The target is basic blue protein: MARQAQGGCSASQATTVAATLLVLLFLRFHSTEATSTFTVGDTSGWTYNIQSWTNGKQFKAGDTLIFNYDASIHNVAVVDGNNYQSCRASPTSKSFSSGKDQIKLSKGRNYFICSIPGHCEAGLKLAVDAS

The starting binder is a nanobody, numbered sequentially along its chain: DVQLVESGGGLVQAGGSLRLSCAASGFTFSGYLLYWGRQAPGKGREWVSFIKSNGGMTAYASSVKGRFTISRDNAKNTLYLQMNNLKPEDTALYYCAKAASPVGGSPASWGQGTQVTVSS

Folding the sequences together gives this model.
Amino acid sequence: MARQAQGGCSASQATTVAATLLVLLFLRFHSTEATSTFTVGDTSGWTYNIQSWTNGKQFKAGDTLIFNYDASIHNVAVVDGNNYQSCRASPTSKSFSSGKDQIKLSKGRNYFICSIPGHCEAGLKLAVDAS
Amino acid sequence: DVQLVESGGGLVQAGGSLRLSCAASGFTFSGYLLYWGRQAPGKGREWVSFIKSNGGMTAYASSVKGRFTISRDNAKNTLYLQMNNLKPEDTALYYCAKAASPVGGSPASWGQGTQVTVSS
């Protein structure tokens, strides 16, 4: 009676396949949690006519924007689309004035203005679409 | 003592022009961002225009953009507002102000104002 070749699959081969699958699952899990951080205006910071800074950038929900500015002359107000267009912050608008604010993007349109008189109209406003 | 004295207001027909002046003293004029603001009857004061200390950036309220021009002469410590194509809704007491800090911020010191009245 000829004996069949060893019927068990190699433990090293099964271990390698299982480890490879776990690494692939791990990478998929971590890649779906990856977020990016952007410094608004790069080295120029949160300043007038800032919207063009977004050119060529892709934003996702959960990404963080860093707003750097002189807190004695600027602020950051998180506003809705109507207040963004009118350059008005409401009393209920979330407002930041630390000079180095970190604000996480929500899915969809995110709107930011400086509410100091005239600054938003001078282009100190930013609209970001986060997917 | 900060002093800001507005002049050049008056009565003008719609479509007309006026040039306002603001003579300043008591601070380093060339170091400050400056504002024009106005107050119409029965309304609160609103900003109209600002100009940075070196004149390199200006901004305007949407209601006046394209019609009004802010300028400054740092050698004369004087701020100007050229108002063209005036409308009845531009009727107000016009004020100048310096910003709260040398580099910017909210208006902090206001003059007494000059009256502009635009008849239809």
């Amino acid at each position: 009676m000829a004996r069949q070749a060893q019927g068990g699959c190699s433990a090293s081969q099964a271990t390698t396949v299982a480890a490879t699958l776990l690494v692939l699952l791990f990478l998929r899990f971590h890649s779906t949690e990856a977020t990016s951080t952007f410094t608004v205006g790069d080295t120029s910071g949160w300043t007038y006519n800032i919207q063009s800074w977004t050119n060529g950038k892709q934003f996702k929900a959960g990404d963080t924007l860093i707003f750097n500015y002189d807190a004695s002359i600027h602020n950051v107000a998180v506003v809705d689309g109507n207040n963004y267009q009118s350059c008005r912050a409401s009393p209920t608008s979330k407002s930041f004035s630390s000079g180095k604010d970190q604000i996480k993007l929500s899915k969809g349109r995110n709107y930011f203005i400086c509410s100091i008189p005239g600054h938003c109209e001078a282009g100190l406003k930013l609209a970001v679409d986060a997917s | 003592d900060v002093q800001l004295v507005e002049s050049g207001g008056g009565l003008v027909q719609a479509g007309g022009s006026l040039r306002l002046s603001c003579a300043a003293s008591g601070f380093t004029f060339s170091g400050y961002l400056l504002y024009w603001g106005r107050q119409a009857p029965g309304k609160g004061r609103e900003w109209v225009s600002f100009i940075k200390s070196n004149g390199g950036m200006t901004a305007y309220a949407s209601s006046v953009k394209g019609r009004f021009t802010i300028s400054r002469d740092n050698a004369k410590n004087t701020l100007y507002l050229q108002m063209n194509n005036l409308k009845p809704e531009d009727t107000a007491l016009y004020y100048c102000a310096k910003a709260a800090s040398p580099v910017g911020g909210s208006p902090a010191s206001w003059g007494q104002g000059t009256q502009v009245t635009v008849s239809s």

All structures and outcomes here come from comparing computed models, not from measurements.

## Mutant 1

Problem: The binder's F50, in CDR2, rests against target Y48, G118, H119 and A122, and its P107, in CDR3, against target P117. Would F50L+P107Y bind better or worse than the starting design?

Solution: Better, the prediction says, and it becomes the baseline for subsequent edits. L50 keeps target G118 and A122, while Y107 makes no lasting contact. Binder Y35 leaves target P117 and its backbone to hydrogen-bond with H119, binder M57 reaches target A122, and binder A59 meets target E121. The interface seems to resettle, though neither edit can be credited alone.

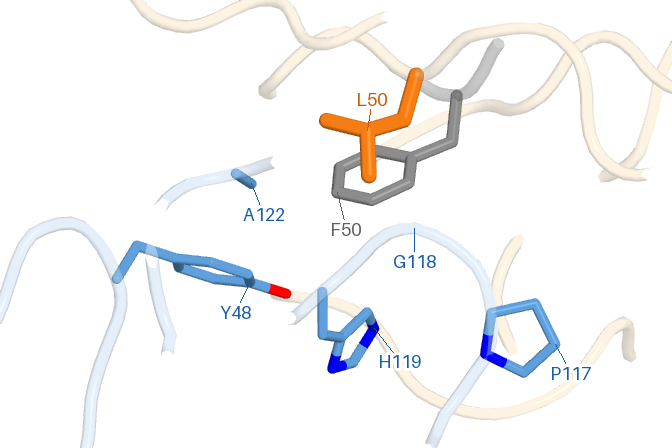
F50L beside target Y48, P117, G118, H119 and A122, with the old side chain gray, the new one orange and target residues blue. Dashes in these pictures mark polar contacts in a single prediction; the description keeps to bonds found in a majority of the models.

## Mutant 2

Problem: The binder's S106, in CDR3, grazes target I116. Should S106V be avoided?

Solution: Yes, predicted binding drops sharply, and no reliable complex emerges. Valine's branching next to the backbone may suit this loop poorly.

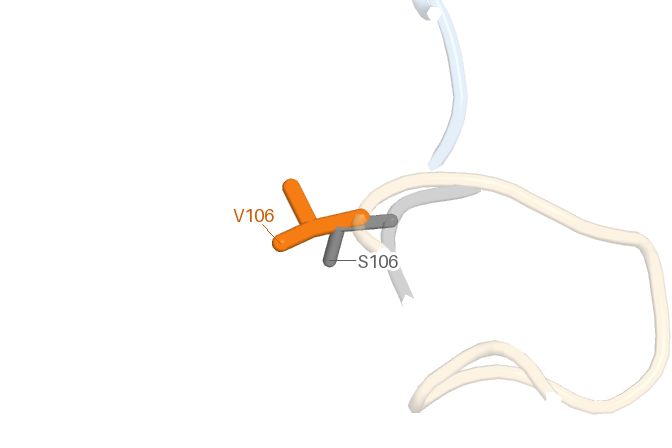
S106V, with no target residue near enough to draw.

## Mutant 3

Problem: Binder Y35, in CDR1, hydrogen-bonds to target H119, and binder S101, in CDR3, lies against target I73. Does Y35N+S101E hold the target more tightly?

Solution: Seemingly not; its modelled grip loosens greatly, leaving its placement uncertain. Asparagine may be too short to reach the histidine, or glutamate's charge may be unwelcome beside the nonpolar isoleucine.

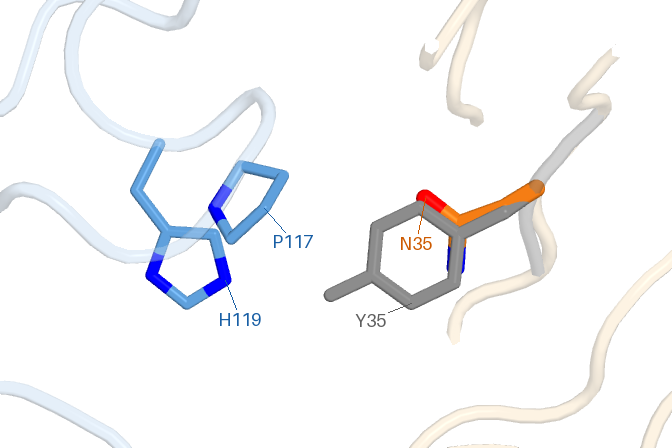
Y35N, laid onto the baseline pose, with target P117 and H119.

## Mutant 4

Problem: The binder's M57, in CDR2, sits against target Y48 and A122. Does M57Y favour or disfavour binding?

Solution: It strongly disfavours predicted binding, and the binder finds no convincing position. A rigid ring probably cannot fit where flexible methionine does.

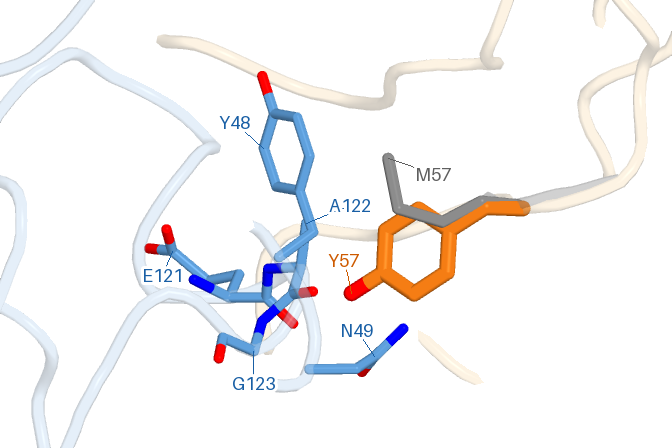
M57Y, overlaid on the baseline pose, with target Y48, N49, E121, A122 and G123.

## Mutant 5

Problem: Binder S106 only brushes target I116. Could you help me understand how S106R affects recognition of the target?

Solution: Predicted recognition improves, and S106R joins the baseline. R106 also just brushes target I116, so contacts do not explain the gain. Unlike valine, arginine is unbranched near the backbone, which may suit the loop.

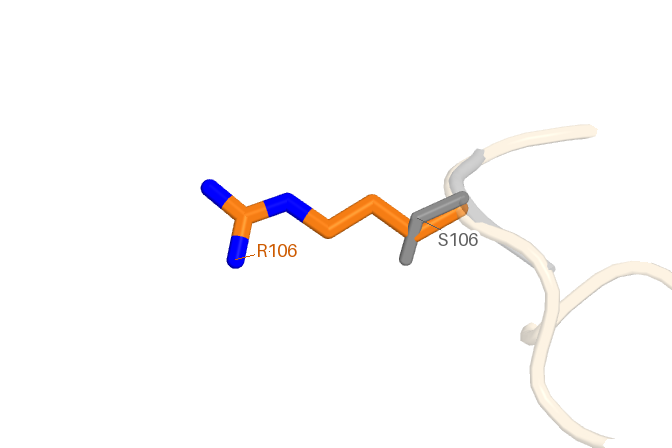
S106R, with no target residue near enough to draw.

## Mutant 6

Problem: The backbone of binder G105, in CDR3, hydrogen-bonds to target H119. Would G105D bind better or worse than the baseline?

Solution: Far worse, by prediction, with no dependable pose. Glycine, lacking a side chain, probably permits a close approach or backbone bend that charged aspartate disrupts.

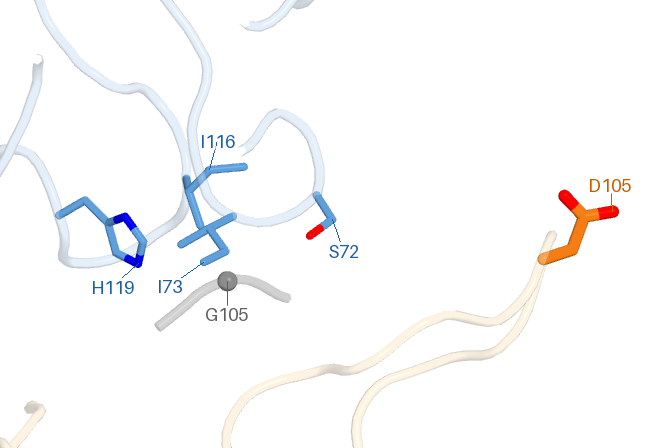
G105D, laid onto the baseline pose, with target S72, I73, I116 and H119.

## Mutant 7

Problem: Binder Y35 hydrogen-bonds to target H119, while binder G104, in CDR3, skims target Y48, I73 and H119. Should Y35T+G104W be avoided?

Solution: Yes, expected binding falls steeply, and the contacts become uncertain. Threonine may lose the hydrogen bond, tryptophan may crowd the target's loops, or both.

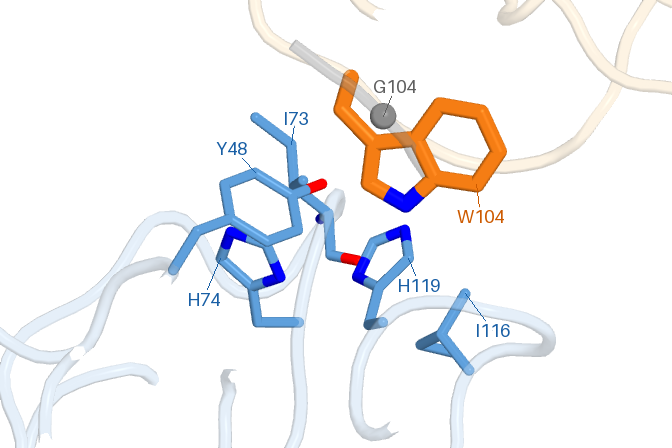
G104W, overlaid on the baseline pose, with target Y48, I73, H74, I116 and H119.

## Mutant 8

Problem: Binder Y35 and G104 both lie by target H119, the first bonded to it, the second in faint contact. Does Y35R+G104N hold on more tightly?

Solution: Seemingly not; its computed grip is much looser, with no settled pose. Arginine may be a poor substitute for tyrosine's ring and hydroxyl, and even asparagine could be too large in glycine's place.

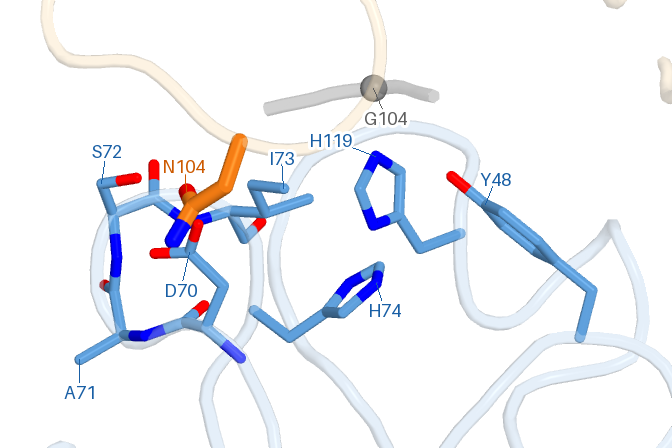
G104N, laid onto the baseline pose, with target Y48, D70, A71, S72, I73, H74 and H119.

## Mutant 9

Problem: Binder M57 touches target Y48 and A122, and binder G105 bonds through its backbone to target H119. Does M57I+G105A favour or disfavour binding?

Solution: It heavily disfavours modelled binding, giving no trustworthy complex. Both edits are chemically modest, which suggests that at least one position needs a precise shape.

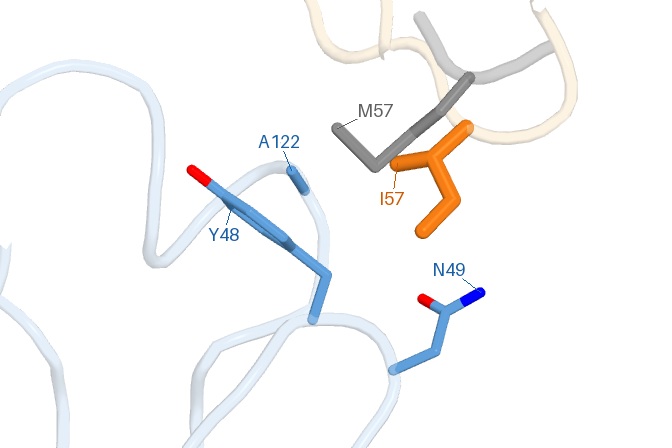
M57I with target Y48, N49 and A122.

## Mutant 10

Problem: With binder M57 against target Y48 and A122, and binder G105 bonded to target H119, how does M57Y+G105P affect recognition?

Solution: Predicted recognition suffers badly, and the binder cannot be placed with confidence. M57Y alone is already damaging. Proline, which stiffens the backbone and removes its amide hydrogen, may add to the harm.

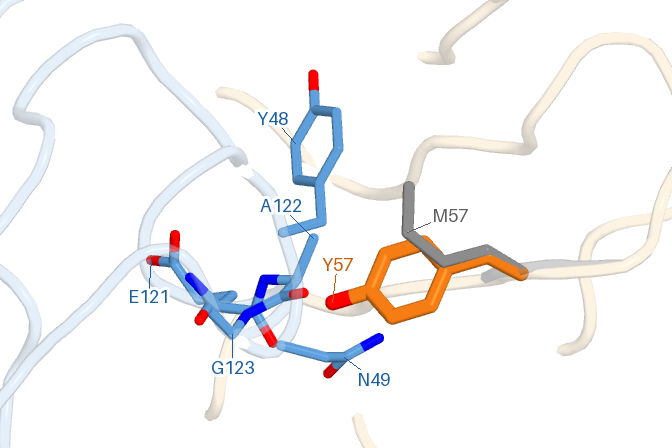
M57Y, laid onto the baseline pose, with target Y48, N49, E121, A122 and G123.

## Mutant 11

Problem: Binder L33, in CDR1, grazes target Y48, and binder L50 contacts target G118 and A122. Would L33Y+L50F bind better or worse than the baseline?

Solution: Much worse in the prediction, with no clear pose. The starting design accommodates F50, so the trouble may lie with Y33, or with fitting both rings into the altered interface.

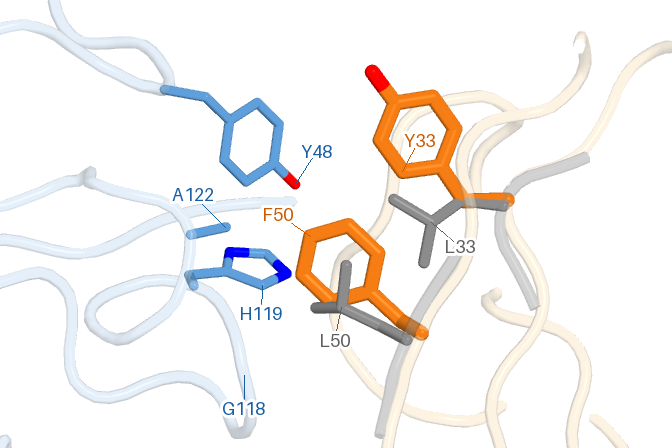
L33Y+L50F with target Y48, G118, H119 and A122.

## Mutant 12

Problem: Binder M57 leans on target Y48 and A122, while binder G104 lightly meets target Y48, I73 and H119. Should M57Y+G104R be avoided?

Solution: Yes, computed binding drops a long way, and no credible complex forms. M57Y could account for this, so any crowding by arginine remains a guess.

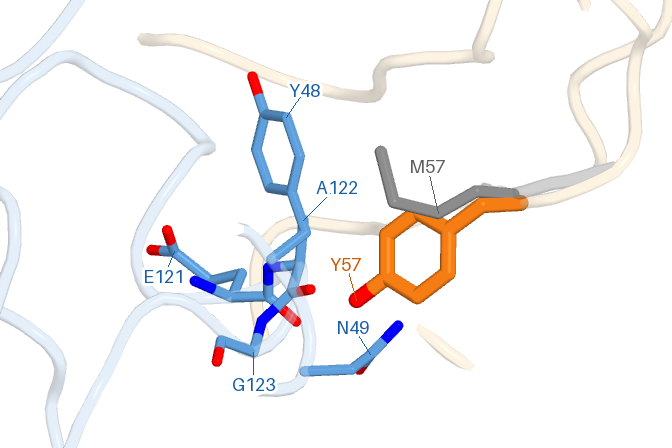
M57Y, overlaid on the baseline pose, with target Y48, N49, E121, A122 and G123.

## Mutant 13

Problem: Binder Y35 bonds to target H119, and binder M57 lies along target Y48 and A122. Does Y35D+M57G grip more tightly?

Solution: Seemingly not; its predicted hold weakens severely, and its position is doubtful. Shortening both residues plausibly sacrifices a hydrogen bond and nonpolar packing together.

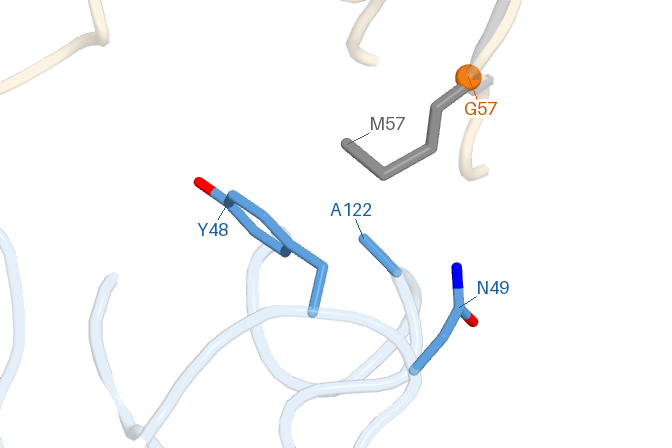
M57G, laid onto the baseline pose, with target Y48, N49 and A122.

## Mutant 14

Problem: In the baseline, neither binder L34, in CDR1, nor K52, in CDR2, touches the target consistently. Does L34M+K52S favour or disfavour binding?

Solution: It favours predicted binding, and both edits enter the baseline. Neither new residue makes a stable contact, so the gain is unexplained. An indirect effect on the binder's loops is possible.

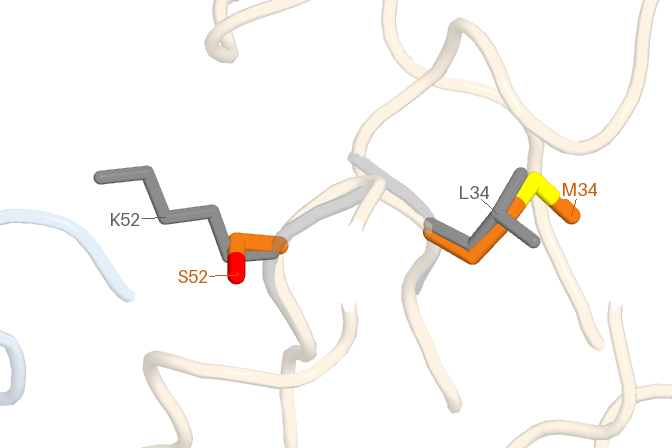
L34M+K52S, with no target residue near enough to draw.

## Mutant 15

Problem: Binder A59, in CDR2, nestles against target E121 and A122, and binder G104 skims target Y48, I73 and H119. What does A59G+G104N do to recognition?

Solution: Modelled recognition suffers greatly, leaving no reliable pose. Losing alanine's methyl group may loosen packing, while asparagine may crowd the loop; their effects cannot be separated.

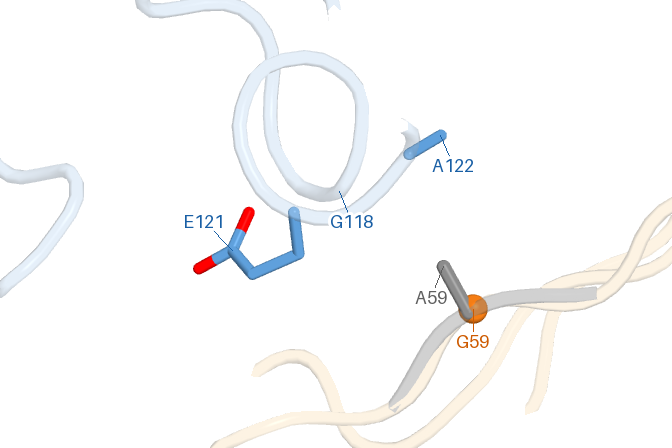
A59G, laid onto the baseline pose, with target G118, E121 and A122.

## The best design

The best design carries L34M+F50L+K52S+S106R+P107Y. Its interface is confidently modelled, and it is predicted to bind far better than the start.

Its sequence is: DVQLVESGGGLVQAGGSLRLSCAASGFTFSGYLMYWGRQAPGKGREWVSLISSNGGMTAYASSVKGRFTISRDNAKNTLYLQMNNLKPEDTALYYCAKAASPVGGRYASWGQGTQVTVSS

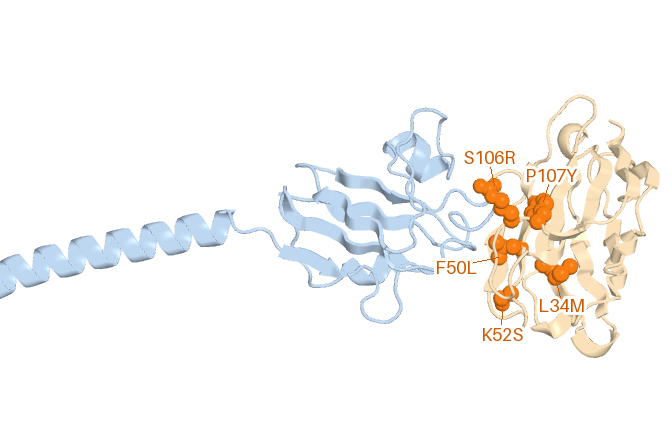
The final complex, with the target pale blue, the binder pale orange and side chains that differ from the start as orange spheres.

## What does this target want from a binder?

The predictions favour a close fit to the target's loops. Target H119 makes hydrogen bonds with the long aromatic side chain of binder Y35 and the backbone of binder G105. The binder's framework W47 lays its ring over target P117, G118 and E121. Binder L50, M57 and A59 offer medium, flexible and small nonpolar side chains, respectively, around target A122, with the methionine also reaching target Y48. In CDR3, the compact S101 and V103 meet target I73, the V103 backbone bonds to target Y48, and the long R106 now rests against target I116.

The predictions argue directly against M57Y, G105D and S106V. They also favour keeping binder Y35 and G104, although these are only replaced alongside other edits. Overall, they favour preserving the hydrogen bonds to target H119, the binder's M57 and its two glycines at 104 and 105, while adjusting the residues around them.